Mutating an antibody Fv against a helix-turn-helix protein

The starting design is an antibody Fv that sits across the strands and neighboring helices of its target, a helix-turn-helix type 11 domain-containing protein from Nostocales. All structures and outcomes here are computed predictions, plausible but not verified by measurement.

Target: MNYINQIILEQLRSGGKTAGELKDTLECSYSVLDKALRELIEASEIEPGWSNDDCPVRIYKLKRKQGAIPFWMNQ

Starting design: VH: EVQLVESGGGLVQPGGSLRLSCAASGFTFSDYEMSWVRQAPGKGLEWVSLIDYSGRTFYADSVKGRFIISRDNSKNTLYLQMNSLRAEDTAVYYCARSEDGYGMDVWGQGTTVTVSS VL: DIQLTQSPSFLSASVGDRVTITCRASQGVSNYLAWYQQKPGKAPKLLIYGADKLQSGVPSRFSGSGSGTEFKLTISSLQPEDFATYYCQQGLQVSPWTFGQGTRLEIK

Computed backbone of the complex, before any changes:
């Protein structure tokens, strides 16, 4: 489990966020962030979406899992 | 092999309708955002519409209210219903897939729509 | 709408040249910038995604750079098959996604 990936999941508990918002929190390069986001998407932990406003922008949010707890949280 | 194949283009009079189809194969269609992109003769690329994984739809202002994008994940097919067609809708229409907004990595060959009297 | 302006709109160059095409966005697009190559009568082909990542199967002479509002596509040593029209595209804001006006690259 990548430490960066854990921080992203924690940040997304409060709602969907842009890559810019996540990068600001992580203090990492876009290259590091992009790798982490792809890993989380491939692992079905997060999904891309579009913000709910007049000018929708790319956001990332926790993937809806009916009643499920992510494996890394079952400790 | 990942492939997108458009169909349904043709000659139509102004005010008419056409329905474009895009048959997808070689990938899990439901995992991707799908777009229509058009190119008028001798002109640049213009994004037309997108439908995301959940079925939420987005349109360019120039087609909003006239065009309807849809998908049938059970048939691996993307559609574009084009109503109230105008001469300026004349273009080659491409379907394309994207995953997370990083670009459209697979495109079809295009289907030509000509709107003329 | 986020306007993308490419410079130059037309470029004449020789095989072996290094060429650079610039894309400027009217608003920040983070790294959601892609570059496409299009040859006459063909669909566009993705070259660069995420501003600086090379798409699978694209020759390493192509590279992308930039973030925010200014982006560049560089071809380090131009080959005969690289004569085409090139487009940048922002993928941050939908409705609409937007393309640059294109840069036609021709043989000198």
């Amino acid at each position: 489990m990548n430490y960066i990936n854990q921080i992203i999941l924690e940040q997304l508990r409060s709602g969907g966020k842009t890559a810019g918002e996540l990068k600001d929190t992580l203090e990492c390069s876009y290259s590091v962030l992009d790798k982490a986001l792809r890993e989380l998407i491939e692992a079905s932990e997060i999904e891309p979406g579009w913000s709910n406003d007049d000018c929708p922008v790319r956001i990332y949010k926790l993937k809806r899992k009916q009643g499920a707890i992510p494996f890394w949280m079952n400790q | 092999e990942v492939q997108l194949v458009e169909s349904g283009g043709g000659l139509v009079q102004p005010g008419g309708s056409l329905r474009l189809s895009c048959a997808a194969s070689g990938f899990t269609f439901s995992d991707y955002e799908m777009s229509w992109v058009r190119q008028a003769p001798g002109k640049g690329l213009e994004w037309v519409s997108l439908i995301d994984y959940s079925g939420r739809t987005f349109y360019a202002d120039s087609v909003k209210g006239r065009f309807i994008i849809s998908r049938d994940n059970s048939k691996n097919t993307l559609y574009l219903q084009m109503n109230s067609l105008r001469a300026e809708d004349t273009a080659v229409y491409y379907c394309a897939r994207s995953e997370d907004g990083y670009g459209m990595d697979v495109w079809g060959q295009g289907t030509t729509v000509t709107v003329s009297s | 709408d986020i306007q993308l302006t490419q410079s130059p709109s037309f470029l004449s160059a020789s095989v072996g040249d290094r060429v650079t095409i610039t894309c400027r966005a009217s608003q920040g697009v983070s790294n959601y910038l892609a570059w496409y190559q299009q040859k006459p009568g063909k669909a566009p082909k993705l070259l660069i995604y995420g501003a600086d990542k090379l798409q699978s199967g694209v020759p390493s002479r192509f590279s992308g750079s930039g973030s925010g509002t200014e982006f560049k596509l560089t071809i380090s040593s131009l080959q005969p098959e690289d004569f085409a029209t090139y487009y940048c595209q922002q993928g941050l804001q939908v409705s609409p996604w937007t393309f640059g006006q294109g840069t036609r690259l021709e043989i000198k």

Numbering runs sequentially along each chain, without an antibody scheme. Binder residues are marked VH or VL, and all others belong to the target.

Target Trp50 is surrounded by VH Glu33, VH Phe58, VL Val94 and VL Trp97, while Arg58 forms a salt bridge with VH Glu33. VL Leu92 and VL Val94 make backbone-to-backbone hydrogen bonds with Arg58 and Pro56, respectively. VH Tyr53 rests on Pro48, and VH Arg56 hydrogen-bonds to Asn52 and the backbone of Trp50 and Ser51. On the helical side, the first two VL loops meet target Tyr30 and Asp34.

The first step is VH Asp100Gly, in CDR-H3. The aspartate lies against Pro48, and its backbone hydrogen-bonds to Arg58. Predicted affinity is lower than for the starting design, and the variant cannot be placed on the target with confidence. Glycine removes the side chain and frees the backbone, so lost packing and a looser loop may both contribute.

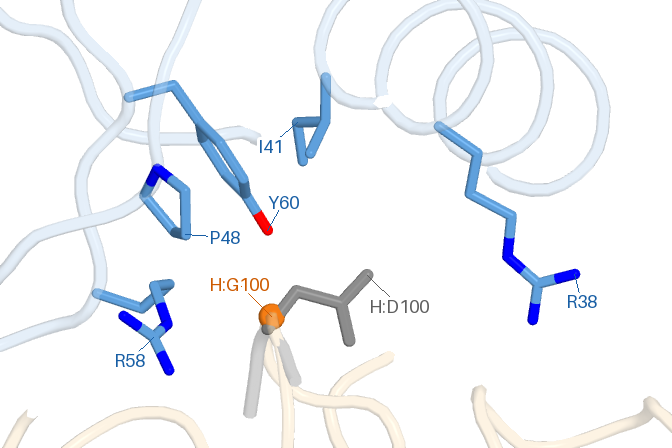
VH Asp100Gly near target Pro48 and Arg58, with the old side chain in gray, the new residue in orange and target residues in blue. Dashes in these pictures mark polar contacts in a single prediction; the text goes by what most predictions agree on, which may be fewer bonds.

VL Gly50Leu adds a side chain in CDR-L2, where the glycine has no consistent contact with the target. The mutation is predicted to be tolerated, without gain, and is not kept. The leucine only grazes Asp34, while elsewhere the backbone hydrogen bond from VH Asp100 to Arg58 disappears. A small gain and a small loss may cancel.

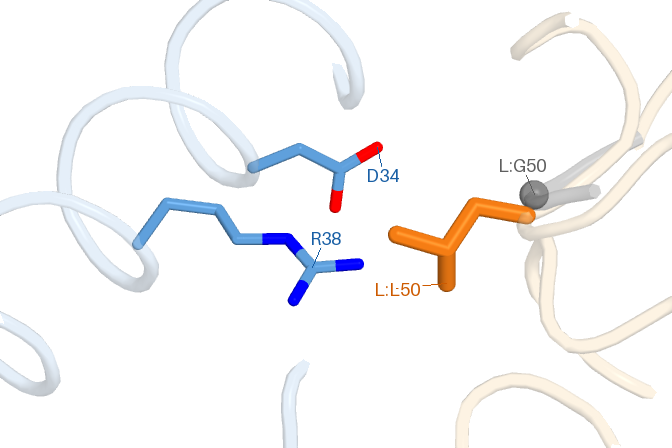
VL Gly50Leu with target Asp34 and Arg38.

VH Asp100Gln returns to the aspartate on Pro48 and substitutes a longer, neutral side chain. The variant scores about level with the starting design, which stays in place. Glutamine lies against Ile41 instead and retains the backbone bond to Arg58. Taken with the glycine result, this suggests that having a side chain here matters more than having a negative charge.

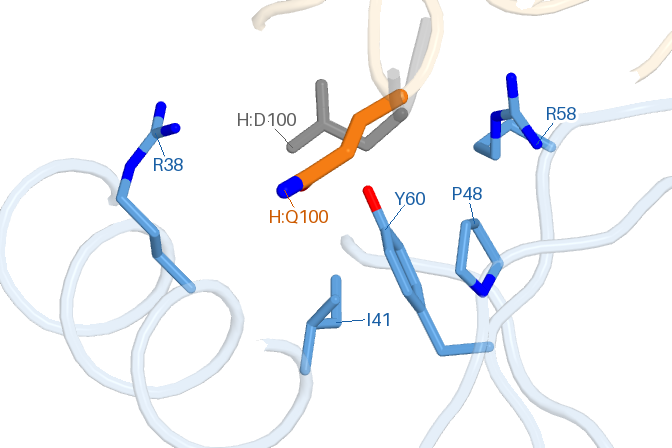
VH Asp100Gln with target Ile41, Pro48 and Arg58.

VH Glu33Asp shortens a CDR-H1 side chain by one methylene group. The glutamate packs against and hydrogen-bonds to Trp50, besides pairing with Arg58. The variant is expected to be a much weaker binder, and no reliable complex emerges. Since the charge is unchanged, the likely problem is reach: aspartate may be too short to serve both partners.

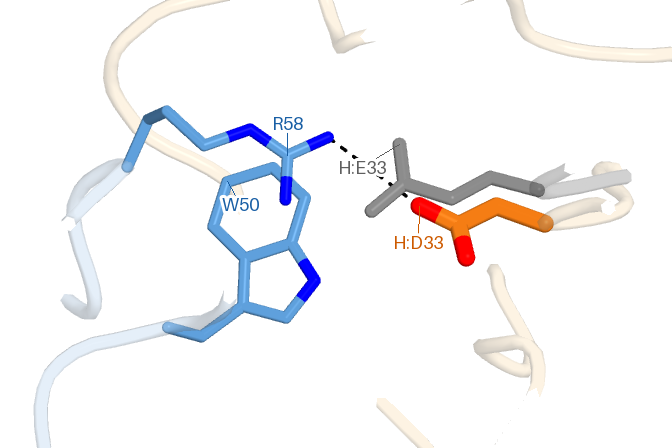
VH Glu33Asp with target Trp50 and Arg58.

VH Glu99Asp makes the same shortening in CDR-H3, at a glutamate that only brushes Pro48. Predicted affinity is essentially unchanged, and the mutation is set aside. The aspartate has no lasting target contact, but there was probably little to lose.

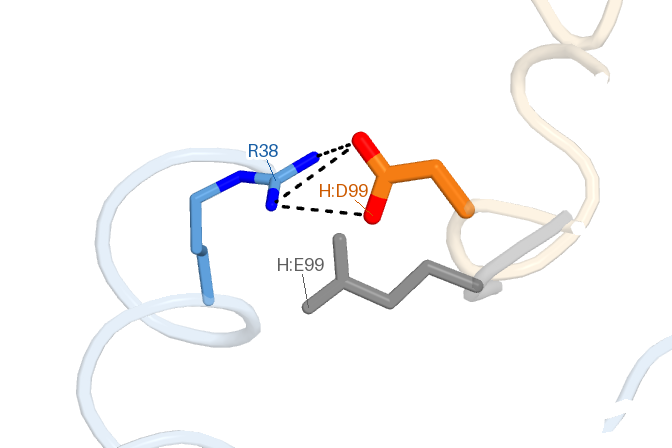
VH Glu99Asp with target Arg38.

VH Glu99Phe replaces that lightly engaged glutamate with an aromatic ring. The change is computed to be neutral and is not carried forward. Phenylalanine does settle against Ile41, but a new hydrophobic contact need not bring a net benefit. Neither size nor charge seems to matter much here.

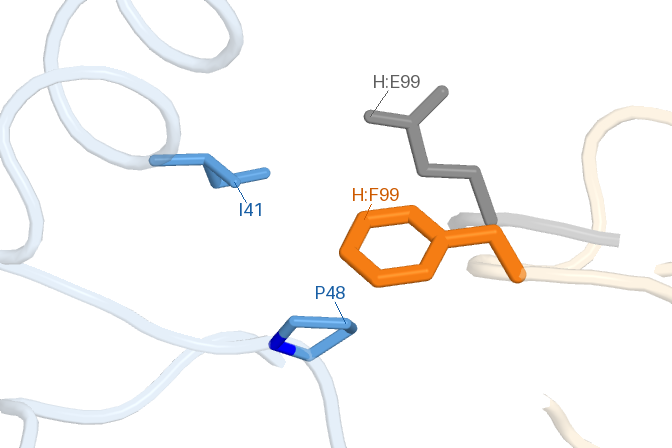
VH Glu99Phe with target Ile41 and Pro48.

VH Glu33Pro puts a rigid ring in place of the glutamate that links Trp50 and Arg58. It scores far below the starting design, with no dependable binding arrangement. Proline can supply neither the salt bridge nor the side-chain hydrogen bond, and it may distort the backbone. Both substitutions at this position point to a need for a precisely placed carboxylate.

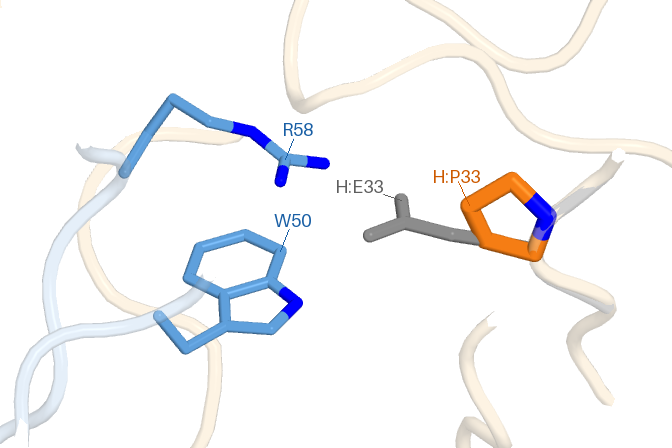
VH Glu33Pro laid onto the earlier design's pose, with target Trp50 and Arg58.

VL Tyr32His alters a CDR-L1 tyrosine that lies against Ala19 and Arg58 and hydrogen-bonds to Tyr60. The mutation is predicted to be advantageous, and the variant becomes the best design so far. Histidine keeps only the Arg58 contact. Elsewhere, VL Ser30 now packs against target Tyr30, and VL Gln93 leaves Cys55. These contacts do not readily explain the gain, though the smaller ring may let the loop settle more comfortably.

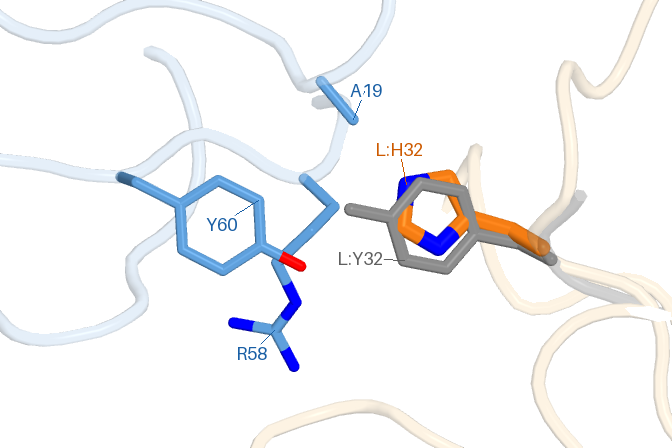
VL Tyr32His with target Ala19, Arg58 and Tyr60.

With VL His32 in place, the next step is VH Phe58Ile, in CDR-H2. The phenylalanine lies against both Trp50 and Pro56. Predicted affinity is much lower, and the Fv's position becomes uncertain. Isoleucine is also hydrophobic, but its branched shape probably cannot reproduce the flat face that an aromatic ring offers to tryptophan and proline.

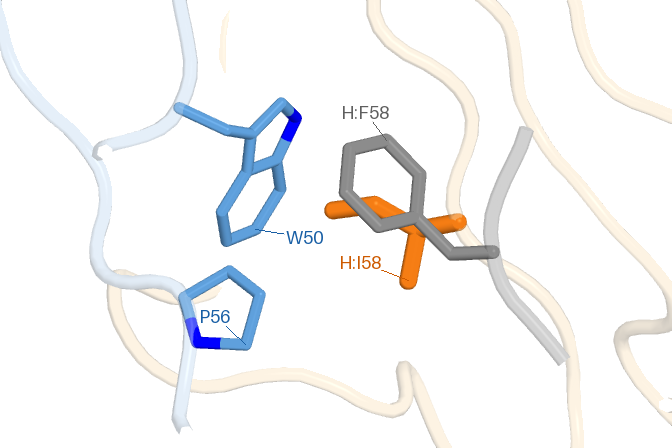
VH Phe58Ile with target Trp50 and Pro56.

VL Gln93Leu changes a CDR-L3 glutamine that now rests on Val57. The mutation is computed to be strongly unfavorable, leaving no trustworthy model of the complex. The old contact does not explain this, since leucine should suit a valine neighbor. One possibility is that it disturbs the flanking VL Leu92 and VL Val94, which pair with the target backbone.

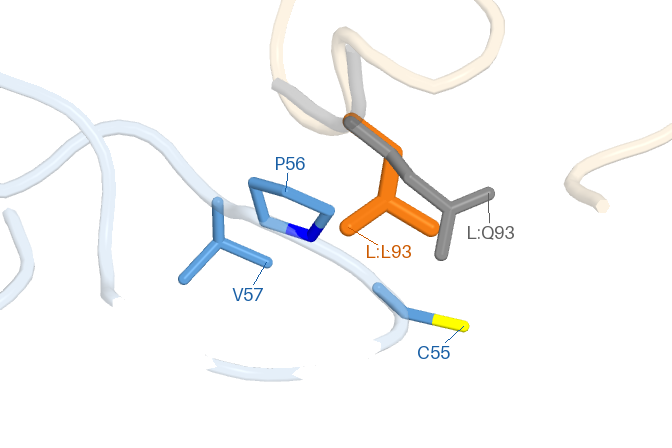
VL Gln93Leu with target Cys55, Pro56 and Val57.

VL Gly50Leu is now tried on the design carrying VL His32, where the glycine again has no stable target contact. This time the variant is expected to be a stronger binder, and it becomes the best design so far. Leucine still only grazes Asp34, too little to account for the improvement. The two backgrounds differ only at VL position 32, so the leucine's effect may depend on that residue.

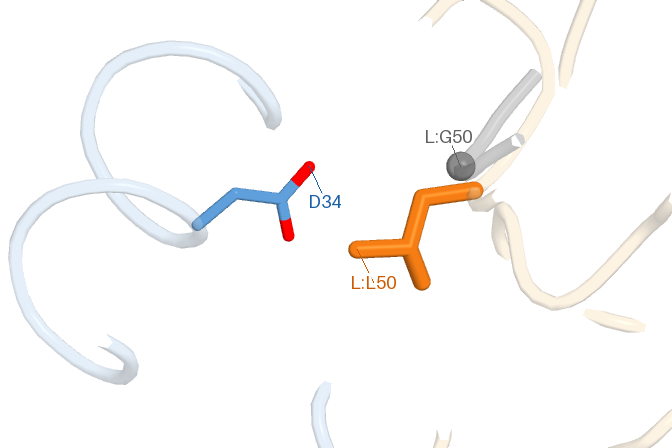
VL Gly50Leu with target Asp34.

VH Gly101Pro stiffens CDR-H3 at a glycine in glancing contact with Arg58. The variant scores below the best design so far and is dropped. Proline makes no persistent contact with the target. Glycine permits backbone angles that proline forbids, and the loop may need that freedom.

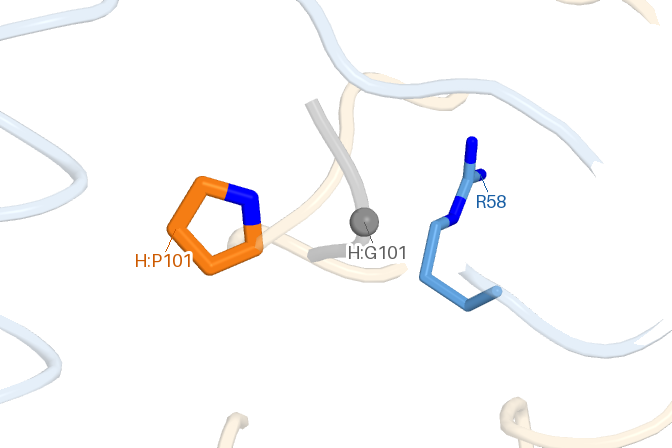
VH Gly101Pro with target Arg58.

VL Gly91Ile adds a branched side chain in CDR-L3, where the glycine lightly touches Trp50 and Arg58. The mutation is predicted to be severely damaging, and no convincing bound arrangement is found. There may be no room for isoleucine, or it may reshape the loop that pairs with the target backbone.

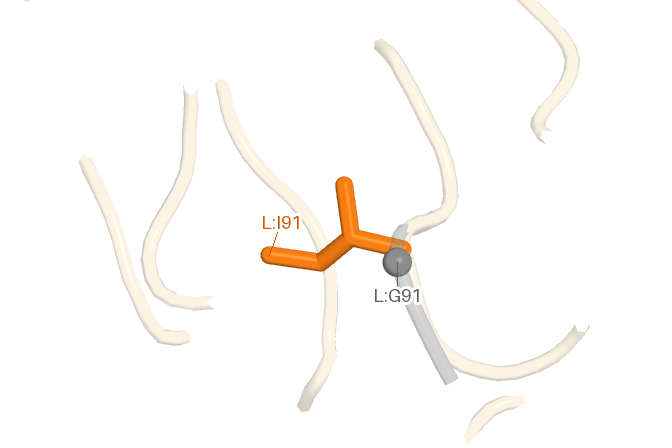
VL Gly91Ile, with no target residue close enough to be drawn.

VL Ser30Asp introduces a negative charge in CDR-L1, at a serine resting against target Tyr30. Predicted affinity is higher, and the mutation joins VL His32 and VL Leu50 in the best design so far. Aspartate keeps the tyrosine contact, adds packing on Ala19 and hydrogen-bonds to the backbone of Gly20. Those two residues begin a helix, where free backbone NH groups and a partial positive charge suit a carboxylate. Capping this helix end is the likely source of the gain.

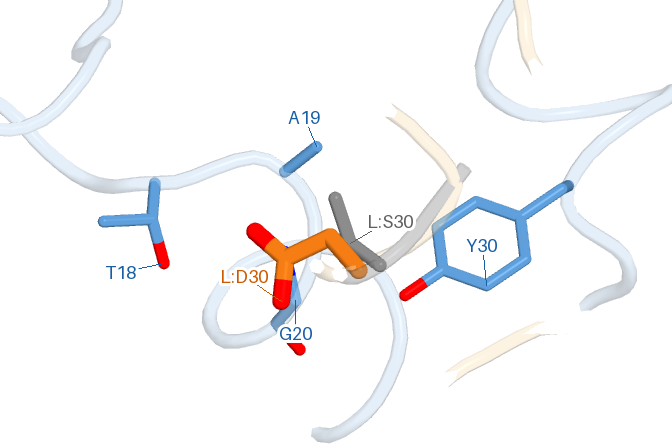
VL Ser30Asp with target Thr18, Ala19, Gly20 and Tyr30.

VL Asn31Trp enlarges the adjacent asparagine, which lies against target Tyr30 and hydrogen-bonds to Asp34. The variant is expected to be a far weaker binder and is discarded. Tryptophan spreads across Ala19, Tyr30, Leu33, Asp34 and Leu37, but the hydrogen bond is gone. VL Lys53 also stops packing against Asp34, and VH Tyr53 against Pro48. The bulky ring probably shifts the Fv, gaining local contact at the expense of the wider fit.

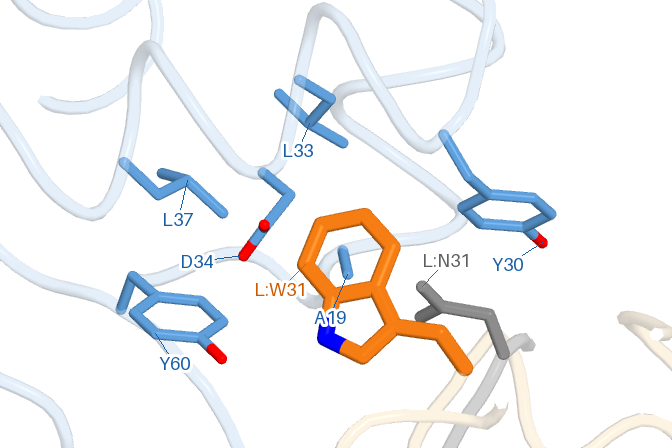
VL Asn31Trp with target Ala19, Tyr30, Leu33, Asp34 and Leu37.

The best design overall carries VL Ser30Asp, VL Tyr32His and VL Gly50Leu, with VH unchanged. It scores far above the starting design, and its interface is predicted with confidence.

Final design: VH: EVQLVESGGGLVQPGGSLRLSCAASGFTFSDYEMSWVRQAPGKGLEWVSLIDYSGRTFYADSVKGRFIISRDNSKNTLYLQMNSLRAEDTAVYYCARSEDGYGMDVWGQGTTVTVSS VL: DIQLTQSPSFLSASVGDRVTITCRASQGVDNHLAWYQQKPGKAPKLLIYLADKLQSGVPSRFSGSGSGTEFKLTISSLQPEDFATYYCQQGLQVSPWTFGQGTRLEIK

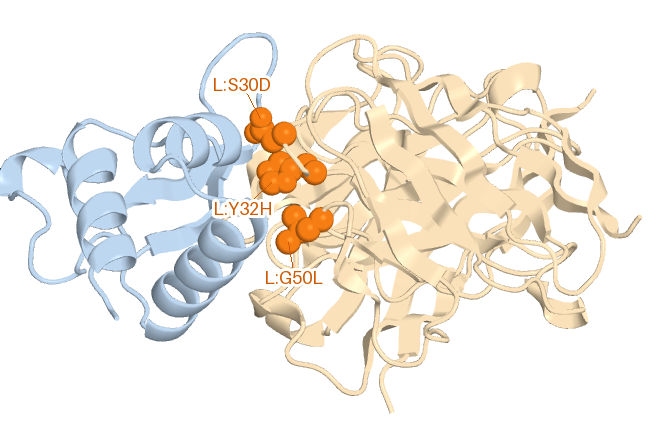
The whole final complex, with the target in pale blue, the Fv in pale orange and the mutated side chains as orange spheres.

The predictions favor a binder built around target Trp50 and Arg58. That means a full-length glutamate at VH 33, an aromatic ring at VH 58, and a CDR-L3 that keeps VL Gly91 and VL Gln93 while pairing with the backbone of Pro56 and Arg58. On the helical side, they favor aspartate at VL 30 for the helix end at Gly20, a small hydrogen-bonding asparagine at VL 31 for Asp34, and histidine at VL 32 against Arg58. Leucine at VL 50 is favored once that histidine is present.

VH 99 tolerates very different side chains, and VH 100 accepts glutamine, though neither brings a predicted gain. The changes to avoid are shortening or removing the acid at VH 33, trading the ring at VH 58 for a branched chain, placing glycine at VH 100 or proline at VH 101, and introducing large hydrophobic residues at VL 31, 91 or 93.